# Side-chain recognition of HPr by a minibinder

The target was a bacterial HPr family phosphocarrier protein.

Target sequence: MQTITYKITDPRGIHARPAGQLVKLISGYKSSCKMGKADQLIDGKRLLLVMKLAIQQGEEMVLQFDGPDEVEAAEAAKQFLQANL

Starting binder sequence: DEEFDKILVYLERVVSLIEKLDKLELPLPPELRKLEDKLDRAFIDNDDDNDEALFKYARSYARRLQKYVKRVDDDDDDDDDDD

This is the structural model for those sequences.
């Protein structure tokens, strides 16, 4: 299991476009993903659930990857978050 | 990827409308679960040409849900139409 904690820097927080791009990225990996606030993790491959995440600028987002490519998936997600959010 | 942006616009509407139904304590129509399932499968499969199918499912979901929400609002207005 790989766990990433990322502090959102985008002034709009999590919003539809990067949320959808993130889900599409994650869905290309075999590992399962859960994401959200630390006490409210949802299935990160469920597009509508990820779009409903209300994580604002300055708030921390947790992502958990578990599977055969979990290290690669976690690294890709981390780089995406750093570049886009 | 402009087609993906259009998909997201429709899905934002879907999320907003589902939240409205939840506030009204109304169930999501079961026929729309079929469209949601198709959306999830198309997105998870990540087929190379899936963007067109995703667009069709997202648009259909948003339009049908919008129609349903408007109908239940009109029925509520009709039920409350004692002014």
């Amino acid at each position: 299991m790989q766990t990433i904690t990322y502090k959102i820097t985008d002034p709009r927080g999590i919003h539809a476009r990067p949320a959808g791009q993130l889900v599409k990225l994650i869905s290309g990996y075999k590992s399962s993903c859960k994401m959200g606030k630390a006490d409210q993790l949802i299935d990160g491959k469920r597009l509508l659930l990820v779009m409903k995440l209300a994580i604002q600028q300055g708030e921390e987002m947790v992502l958990q990857f578990d599977g055969p490519d979990e290290v690669e998936a976690a690294e890709a997600a981390k780089q995406f978050l750093q570049a886009n959010l | 990827d402009e087609e993906f942006d259009k998909i997201l616009v429709y899905l934002e509407r879907v999320v907003s409308l589902i939240e409205k139904l939840d506030k009204l304590e109304l169930p999501l129509p079961p026929e729309l679960r079929k469209l949601e399932d198709k959306l999830d499968r198309a997105f998870i499969d990540n087929d190379d040409d899936n963007d067109e199918a995703l667009f069709k499912y997202a648009r259909s979901y948003a339009r049908r849900l919008q129609k349903y929400v408007k109908r239940v609002d009109d029925d509520d207005d009709d039920d409350d139409d004692d002014d």

All structures were modelled, and every binding effect is a prediction rather than a measurement.

## 1. p.Asp1Ile, p.Glu36Ser and p.Asp51Pro

In the binder, Asp1 grazed target Arg17, and Asp51 had no steady partner. Glu36, on helix 2, formed a salt bridge with target Arg46 and packed against target Leu48. The variant's predicted affinity was similar to that of the starting design, which remained the running best. Ser36 only brushed those residues, while binder Val15 gained contact with target Met51. The salt bridge seemed dispensable here.

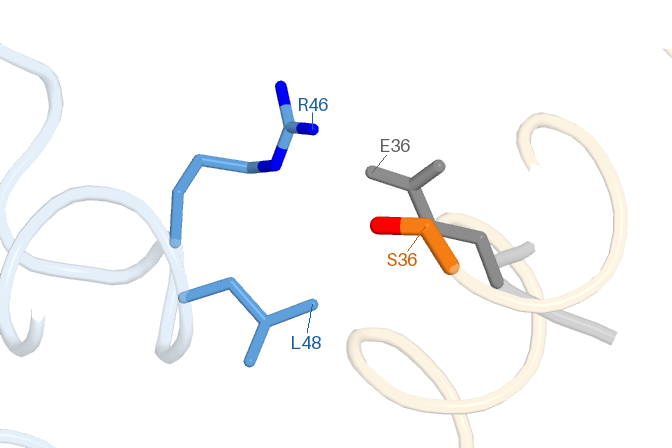
The p.Glu36Ser site with target Arg46 and Leu48, showing the old side chain in gray, the new in orange and target residues in blue. In every panel, a dashed line is a polar contact in that particular model; a bond that most other predictions lack is treated as absent in the text.

## 2. p.Leu8Asn, p.Asp40Ala and p.Phe43Tyr

Leu8, on helix 1, lay against target Ala16 and Arg17. On helix 2, Asp40 paired with target Arg46, and Phe43 covered target Val23, Lys24 and Leu47. Introduced together, the mutations impaired predicted binding. No reliable pose emerged, though lost packing and a lost charge pair were plausible causes.

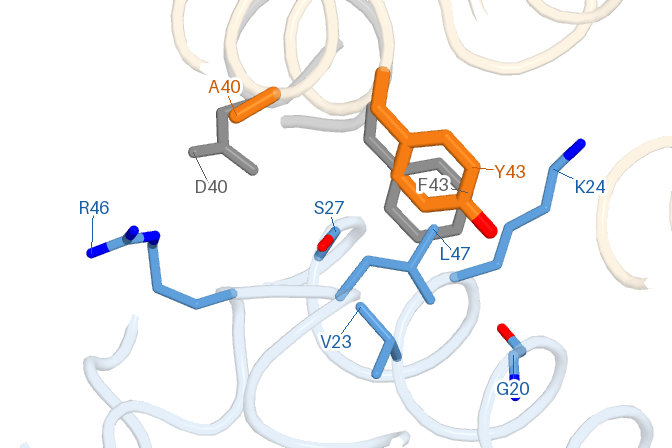
The p.Phe43Tyr and p.Asp40Ala sites, laid onto the earlier pose, with target Val23, Lys24, Arg46 and Leu47.

## 3. p.Asp1Glu, p.Leu11Ala and p.Asn46Ser

Leu11, on helix 1, touched the target's hydrophobic Leu47, Leu48 and Met51. The binder's loop residues Asp1 and Asn46 grazed target Arg17 and Lys24, respectively. These mutations left predicted binding about as it was. Ala11 reached only Met51, but Ser46 hydrogen-bonded to Lys24, perhaps offsetting the lost packing.

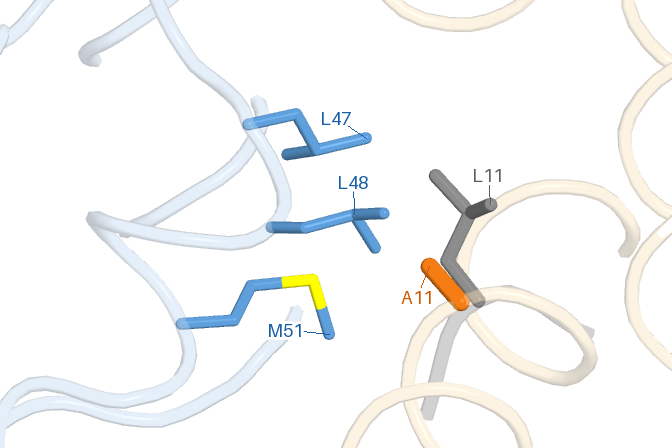
The p.Leu11Ala site with target Leu47, Leu48 and Met51.

## 4. p.Asp1Ser, p.Glu2Pro and p.Glu52Arg

Of these binder residues, only Asp1 approached the target, at Arg17. For predicted binding, the mutations were neutral. None of the new residues made steady contact, which probably explained why even a charge reversal was tolerated.

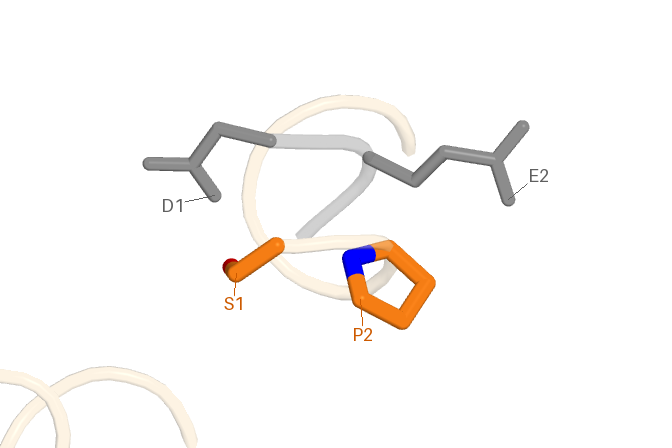
The p.Asp1Ser and p.Glu2Pro sites, with no target residue close enough to draw.

## 5. p.Phe4Met, p.Phe43Leu and p.Tyr61Arg

Each mutation replaced an aromatic ring. Phe4 rested on target Gly20 and Gln21, Phe43 on target Val23, Lys24 and Leu47, and Tyr61, from helix 3, on target Leu48. Predicted affinity was lower than for the running best, and the placement of the binder was uncertain. Arg61 may have been poorly suited to a leucine neighbor on an already basic surface.

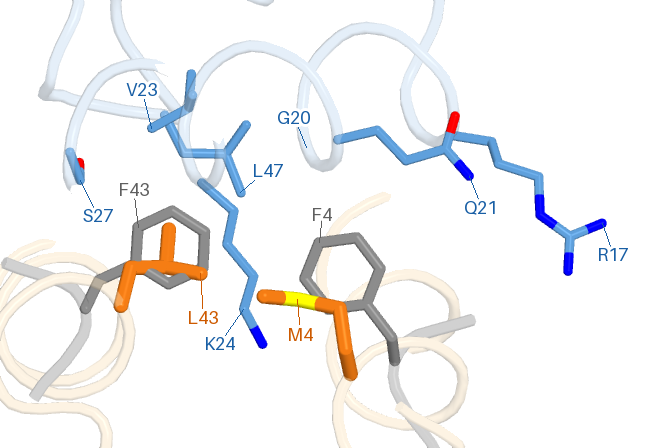
The p.Phe43Leu and p.Phe4Met sites with target Gly20, Gln21, Val23, Lys24 and Leu47.

## 6. p.Asp40Val and p.Phe43Ser

Asp40 supplied a salt bridge to target Arg46, and Phe43, a helical turn away, reached target Val23, Lys24 and Leu47. In this binder, the pair was predicted to impair binding, and no convincing complex formed. Valine's side chain cannot hydrogen-bond, and serine may have been too short to reach Leu47.

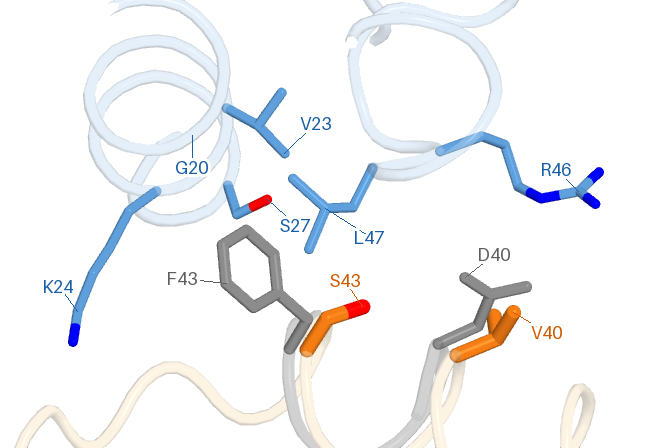
The p.Phe43Ser and p.Asp40Val sites, laid onto the earlier pose, with target Val23, Lys24, Arg46 and Leu47.

## 7. p.Glu19Arg and p.Ile44Val

Glu19, on helix 1, had no steady partner, while Ile44, on helix 2, skimmed target Ser27 and Lys45. The mutations strengthened predicted binding, and both were carried forward in a new running best. Arg19 hydrogen-bonded to the backbone of target Lys52, as a long donor side chain can and glutamate ordinarily cannot. Val44 settled against Ser27, and binder Asp37 gained a salt bridge to target Arg46. Either mutation could have been responsible.

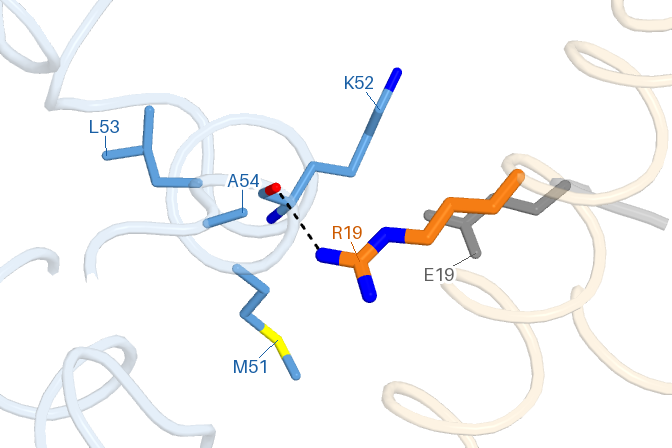
The p.Glu19Arg site with target Met51, Lys52, Leu53 and Ala54.

## 8. p.Val15Arg, p.Phe43Asp and p.Tyr61Gln

Val15, on helix 1, sat against target Met51 and Lys52. Phe43 spanned target Gly20, Val23, Lys24 and Leu47, and Tyr61 met target Leu48. For predicted binding, the combination was strongly detrimental. No trustworthy pose remained, possibly because burying charges against largely nonpolar surfaces costs favorable interactions with water.

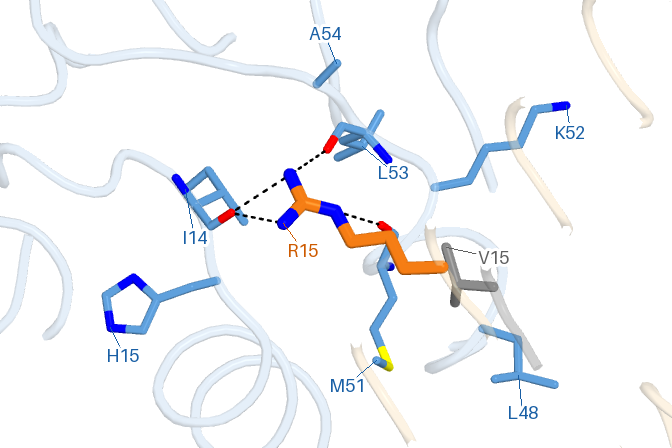
The p.Val15Arg site with target Leu48, Met51 and Lys52.

## 9. p.Glu12Tyr, p.Val44Met and p.Tyr61Val

Glu12 touched target Ala16, Val44 touched target Ser27, and Tyr61 touched target Leu48. The variant had lower predicted affinity than the running best. Its pose was unresolved, so crowding by the larger Tyr12 or Met44 could only be suspected.

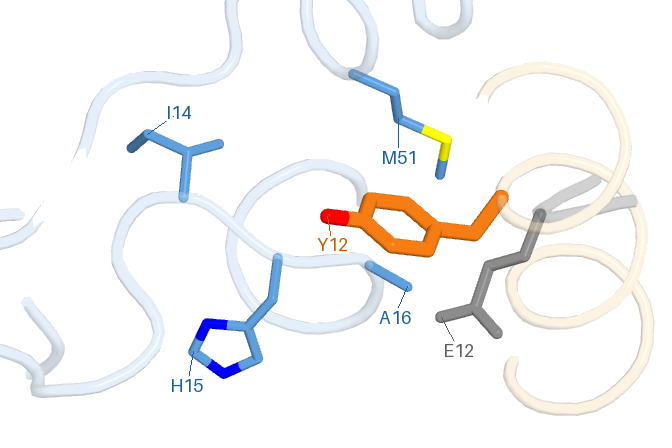
The p.Glu12Tyr site with target Ile14, His15, Ala16 and Met51.

## 10. p.Leu11Asn, p.Val15Thr and p.Tyr61Trp

Leu11 and Val15 together covered target Leu47, Leu48, Met51 and Lys52, with Tyr61 also on Leu48. When introduced, the mutations severely impaired predicted binding and left no dependable pose. Since alanine had been tolerated at position 11, polarity on this face of helix 1 seemed a likelier cause than lost bulk, although Trp61 may have contributed.

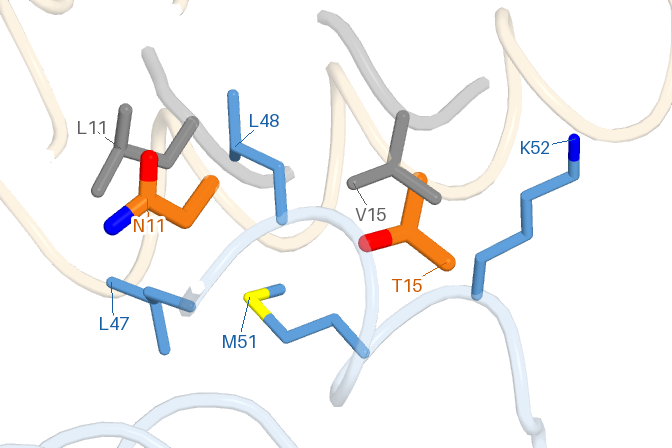
The p.Leu11Asn and p.Val15Thr sites with target Leu47, Leu48, Met51 and Lys52.

## 11. p.Phe43Tyr and p.Tyr61Phe

One mutation added a hydroxyl to the ring lying on target Gly20, Val23, Lys24 and Leu47, and the other removed one from the ring on target Leu48. The exchange left predicted binding essentially unchanged. Both rings kept their packing, and Tyr43 added a hydrogen bond to the Gly20 backbone. This suggested that variant 2 had suffered mainly from its mutations at positions 8 or 40.

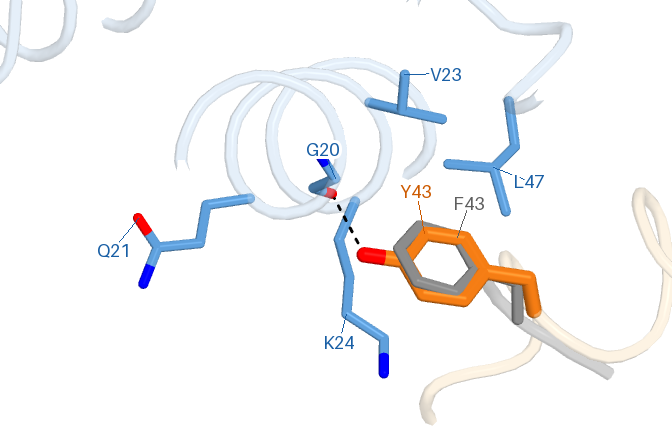
The p.Phe43Tyr site with target Gly20, Val23, Lys24 and Leu47.

## 12. p.Asp1Ser, p.Leu8Ile and p.Ala53Arg

Leu8 packed against target Ala16 and Arg17, Asp1 barely reached that arginine, and Ala53 had no steady partner. The mutations were neutral for predicted binding. Ile8 preserved the leucine's contacts, as might be expected of an isomer, and neither Ser1 nor Arg53 engaged the target.

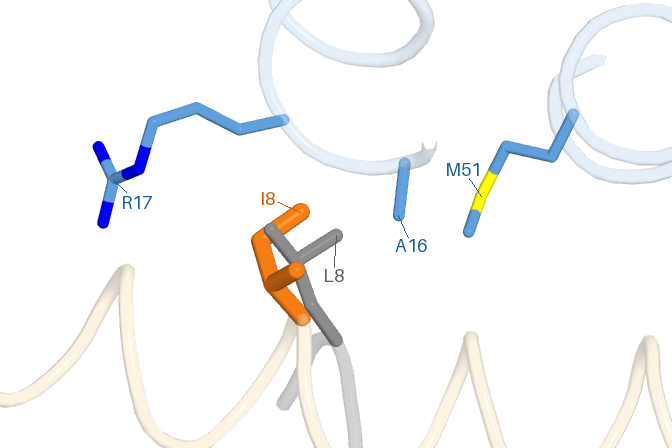
The p.Leu8Ile site with target Ala16, Arg17 and Met51.

## 13. p.Leu8Glu, p.Ile18Tyr and p.Asp40Asn

On helix 1, Leu8 contacted target Ala16 and Arg17, and Ile18 contacted target Lys52. Asp40 paired with target Arg46 and hydrogen-bonded to the backbone of target Leu47. Predicted affinity was much higher, and the variant became the running best with all three mutations.

Glu8 kept contact with Ala16 and formed a salt bridge with target Arg12. The broad Tyr18 ring spread across target Leu48, Leu49 and Lys52. Asn40 gave up the salt bridge but bonded to the backbones of target Lys45 and Leu47, suiting an amide that both donates and accepts hydrogen bonds. Each change could have helped, apparently outweighing the new proximity of binder Arg33 to the like-charged target Arg46.

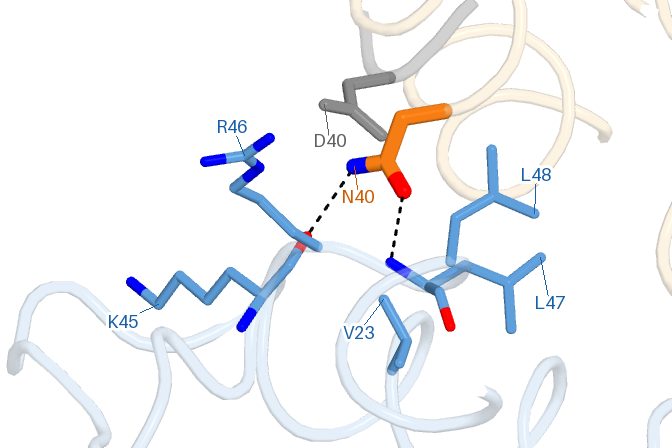
The p.Asp40Asn site with target Lys45, Arg46, Leu47 and Leu48.

## 14. p.Phe4Glu, p.Leu11Ile and p.Phe43Val

In the running best, Phe4 lay on target Ala16 and Arg17, Leu11 on target Leu48 and Met51, and Phe43 on target Leu47. Introducing the mutations impaired computed binding. Glu4 paired with Arg17 but left Ala16, Ile11 touched only Met51, and Val43 met Leu47 and target Gly20. Binder Glu8 also lost its bridge to target Arg12, so the new charge pair may simply have come at too high a price.

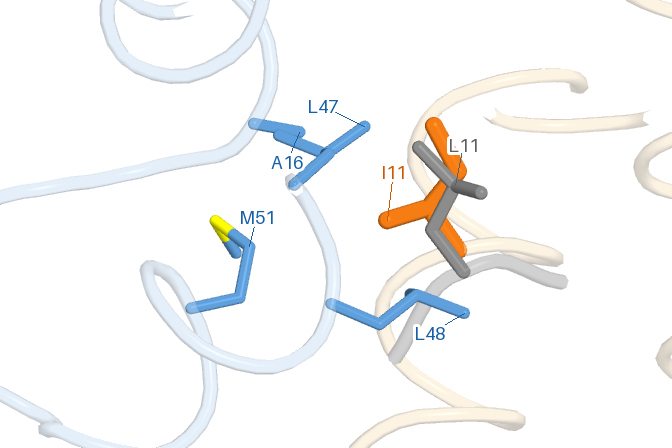
The p.Leu11Ile site with target Ala16, Leu47, Leu48 and Met51.

## 15. p.Glu8Met, p.Leu11Phe and p.Val14Ile

Glu8 bridged to target Arg12 and touched target Ala16. Leu11 and Val14 shared target Leu48, with Leu11 also on target Met51. These more hydrophobic replacements weakened predicted binding. Phe11 additionally reached target Leu47, and Ile14 held Leu48, but Met8 retained only Ala16. Extra packing seemingly failed to replace the Arg12 salt bridge.

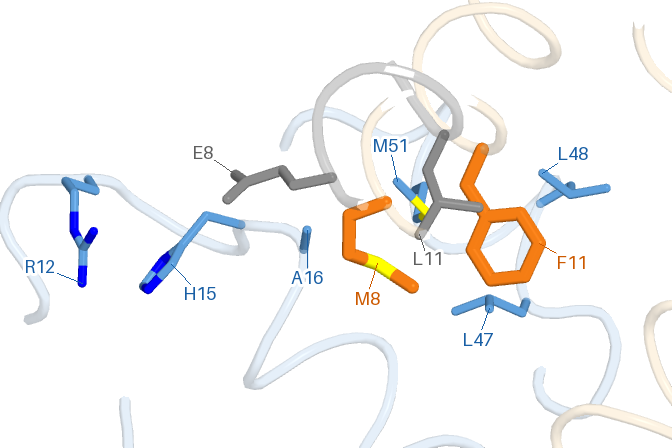
The p.Leu11Phe and p.Glu8Met sites with target Arg12, Ala16, Leu47, Leu48 and Met51.

## 16. p.Val15Ser and p.Glu36Ile

Val15 packed against target Met51 and Lys52, while Glu36 paired with target Arg46 and touched target Leu48. For predicted binding, the pair was highly detrimental. Ser15 merely grazed target Ala16 and Met51, and Ile36 kept only Leu48. The bonds from binder Glu8 to target Arg12 and from binder Arg19 to Lys52 also vanished. Because an earlier design had tolerated losing Glu36, suspicion fell more on position 15, where valine may have seated helix 1.

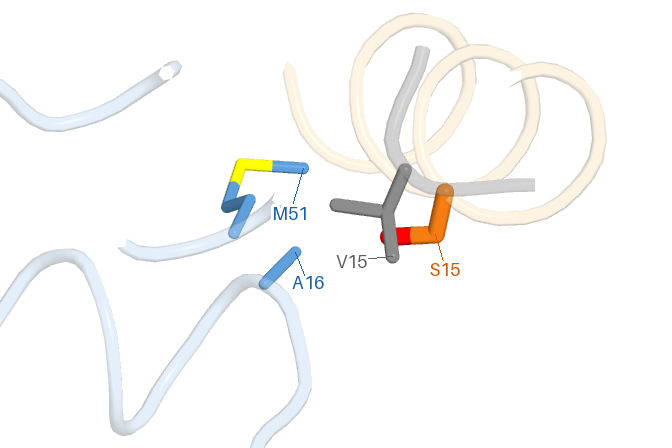
The p.Val15Ser site, with the old binder laid onto the new pose, beside target Ala16 and Met51.

## 17. p.Glu8Ala, p.Glu12Trp and p.Arg33Lys

Glu8 engaged target Arg12 and Ala16, Glu12 skimmed target Met51, and Arg33 lay against the like-charged target Arg46. Predicted affinity fell below that of the running best. Trp12 packed against target His15, Ala16 and Met51, and Lys33 drew away from the target, both seemingly favorable changes. However, Ala8 could not bridge to Arg12, and binder Tyr18 lost target Leu49, which may have mattered more.

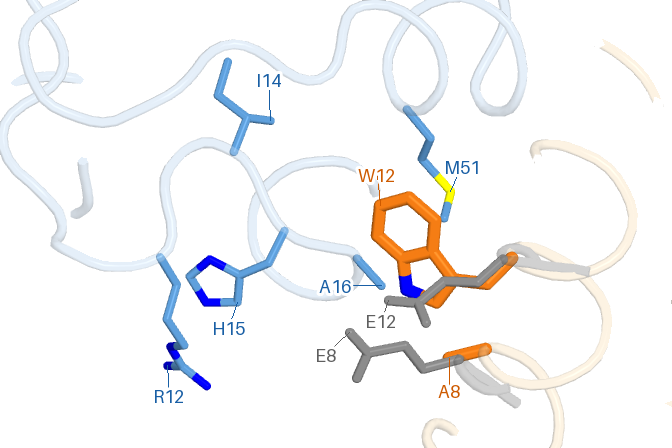
The p.Glu12Trp and p.Glu8Ala sites with target Arg12, His15, Ala16 and Met51.

## 18. p.Phe43Asn, p.Asn46Arg and p.Tyr61His

Phe43 rested on target Leu47 and Tyr61 on target Leu48, while binder Asn46 made a backbone hydrogen bond with target Lys24. Introduced together, the mutations improved predicted binding and were all retained. Asn43 packed against Leu47 and target Gly20 and hydrogen-bonded to the Gly20 backbone. Binder Arg46 kept the bond to Lys24, His61 only brushed Leu48, and binder Asn40 lost its bond to target Lys45. Tyr43 had made a Gly20 bond without benefit, so the contacts did not fully explain the gain.

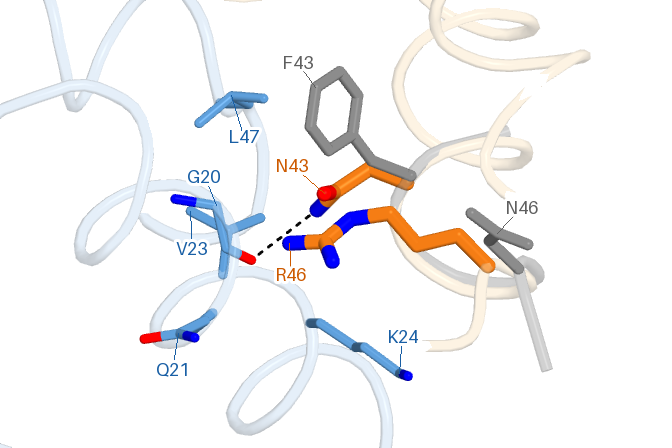
The p.Phe43Asn and p.Asn46Arg sites with target Gly20, Val23, Lys24 and Leu47.

## The final design

Variant 18, which also carried the mutations of variants 7 and 13, was the best overall. Its interface was confidently modelled, and its predicted binding far exceeded that of the start.

Final binder sequence: DEEFDKIEVYLERVVSLYRKLDKLELPLPPELRKLEDKLNRANVDRDDDNDEALFKYARSHARRLQKYVKRVDDDDDDDDDDD

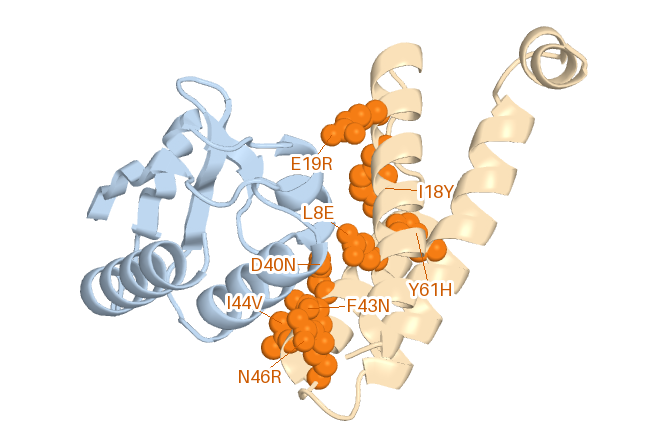
The final complex, with the target pale blue, the binder pale orange and side chains that differ from the start as orange spheres.

## What the predictions favored

Because mutations came in groups, each preference was an inference. The predictions favored a hydrophobic face on binder helix 1, with Leu11, Val14, Val15 and an aromatic Tyr18 covering target Leu48, Leu49, Met51 and Lys52, and Phe4 on target Ala16 and Arg17. Around it, acidic residues met the target's basic side chains: Asp5 with Arg17, Glu8 with Arg12, Asp22 with Lys52 and Glu36 with Arg46. Hydrogen bonds to the target's backbone completed the interface, from Arg19 to Lys52, Asn40 to Leu47, Asn43 to Gly20 and the binder's position 46 to Lys24.

The predictions argued against polar or charged replacements for binder Val15, loss of Glu8 once it paired with target Arg12, nonpolar residues at position 40 and large aromatics at position 12. Binder position 43 accepted phenylalanine, tyrosine or asparagine, whereas variants with leucine, valine, serine or aspartate there fared worse. Added hydrophobic bulk was no assurance of tighter predicted binding, and mutations away from the interface made little difference.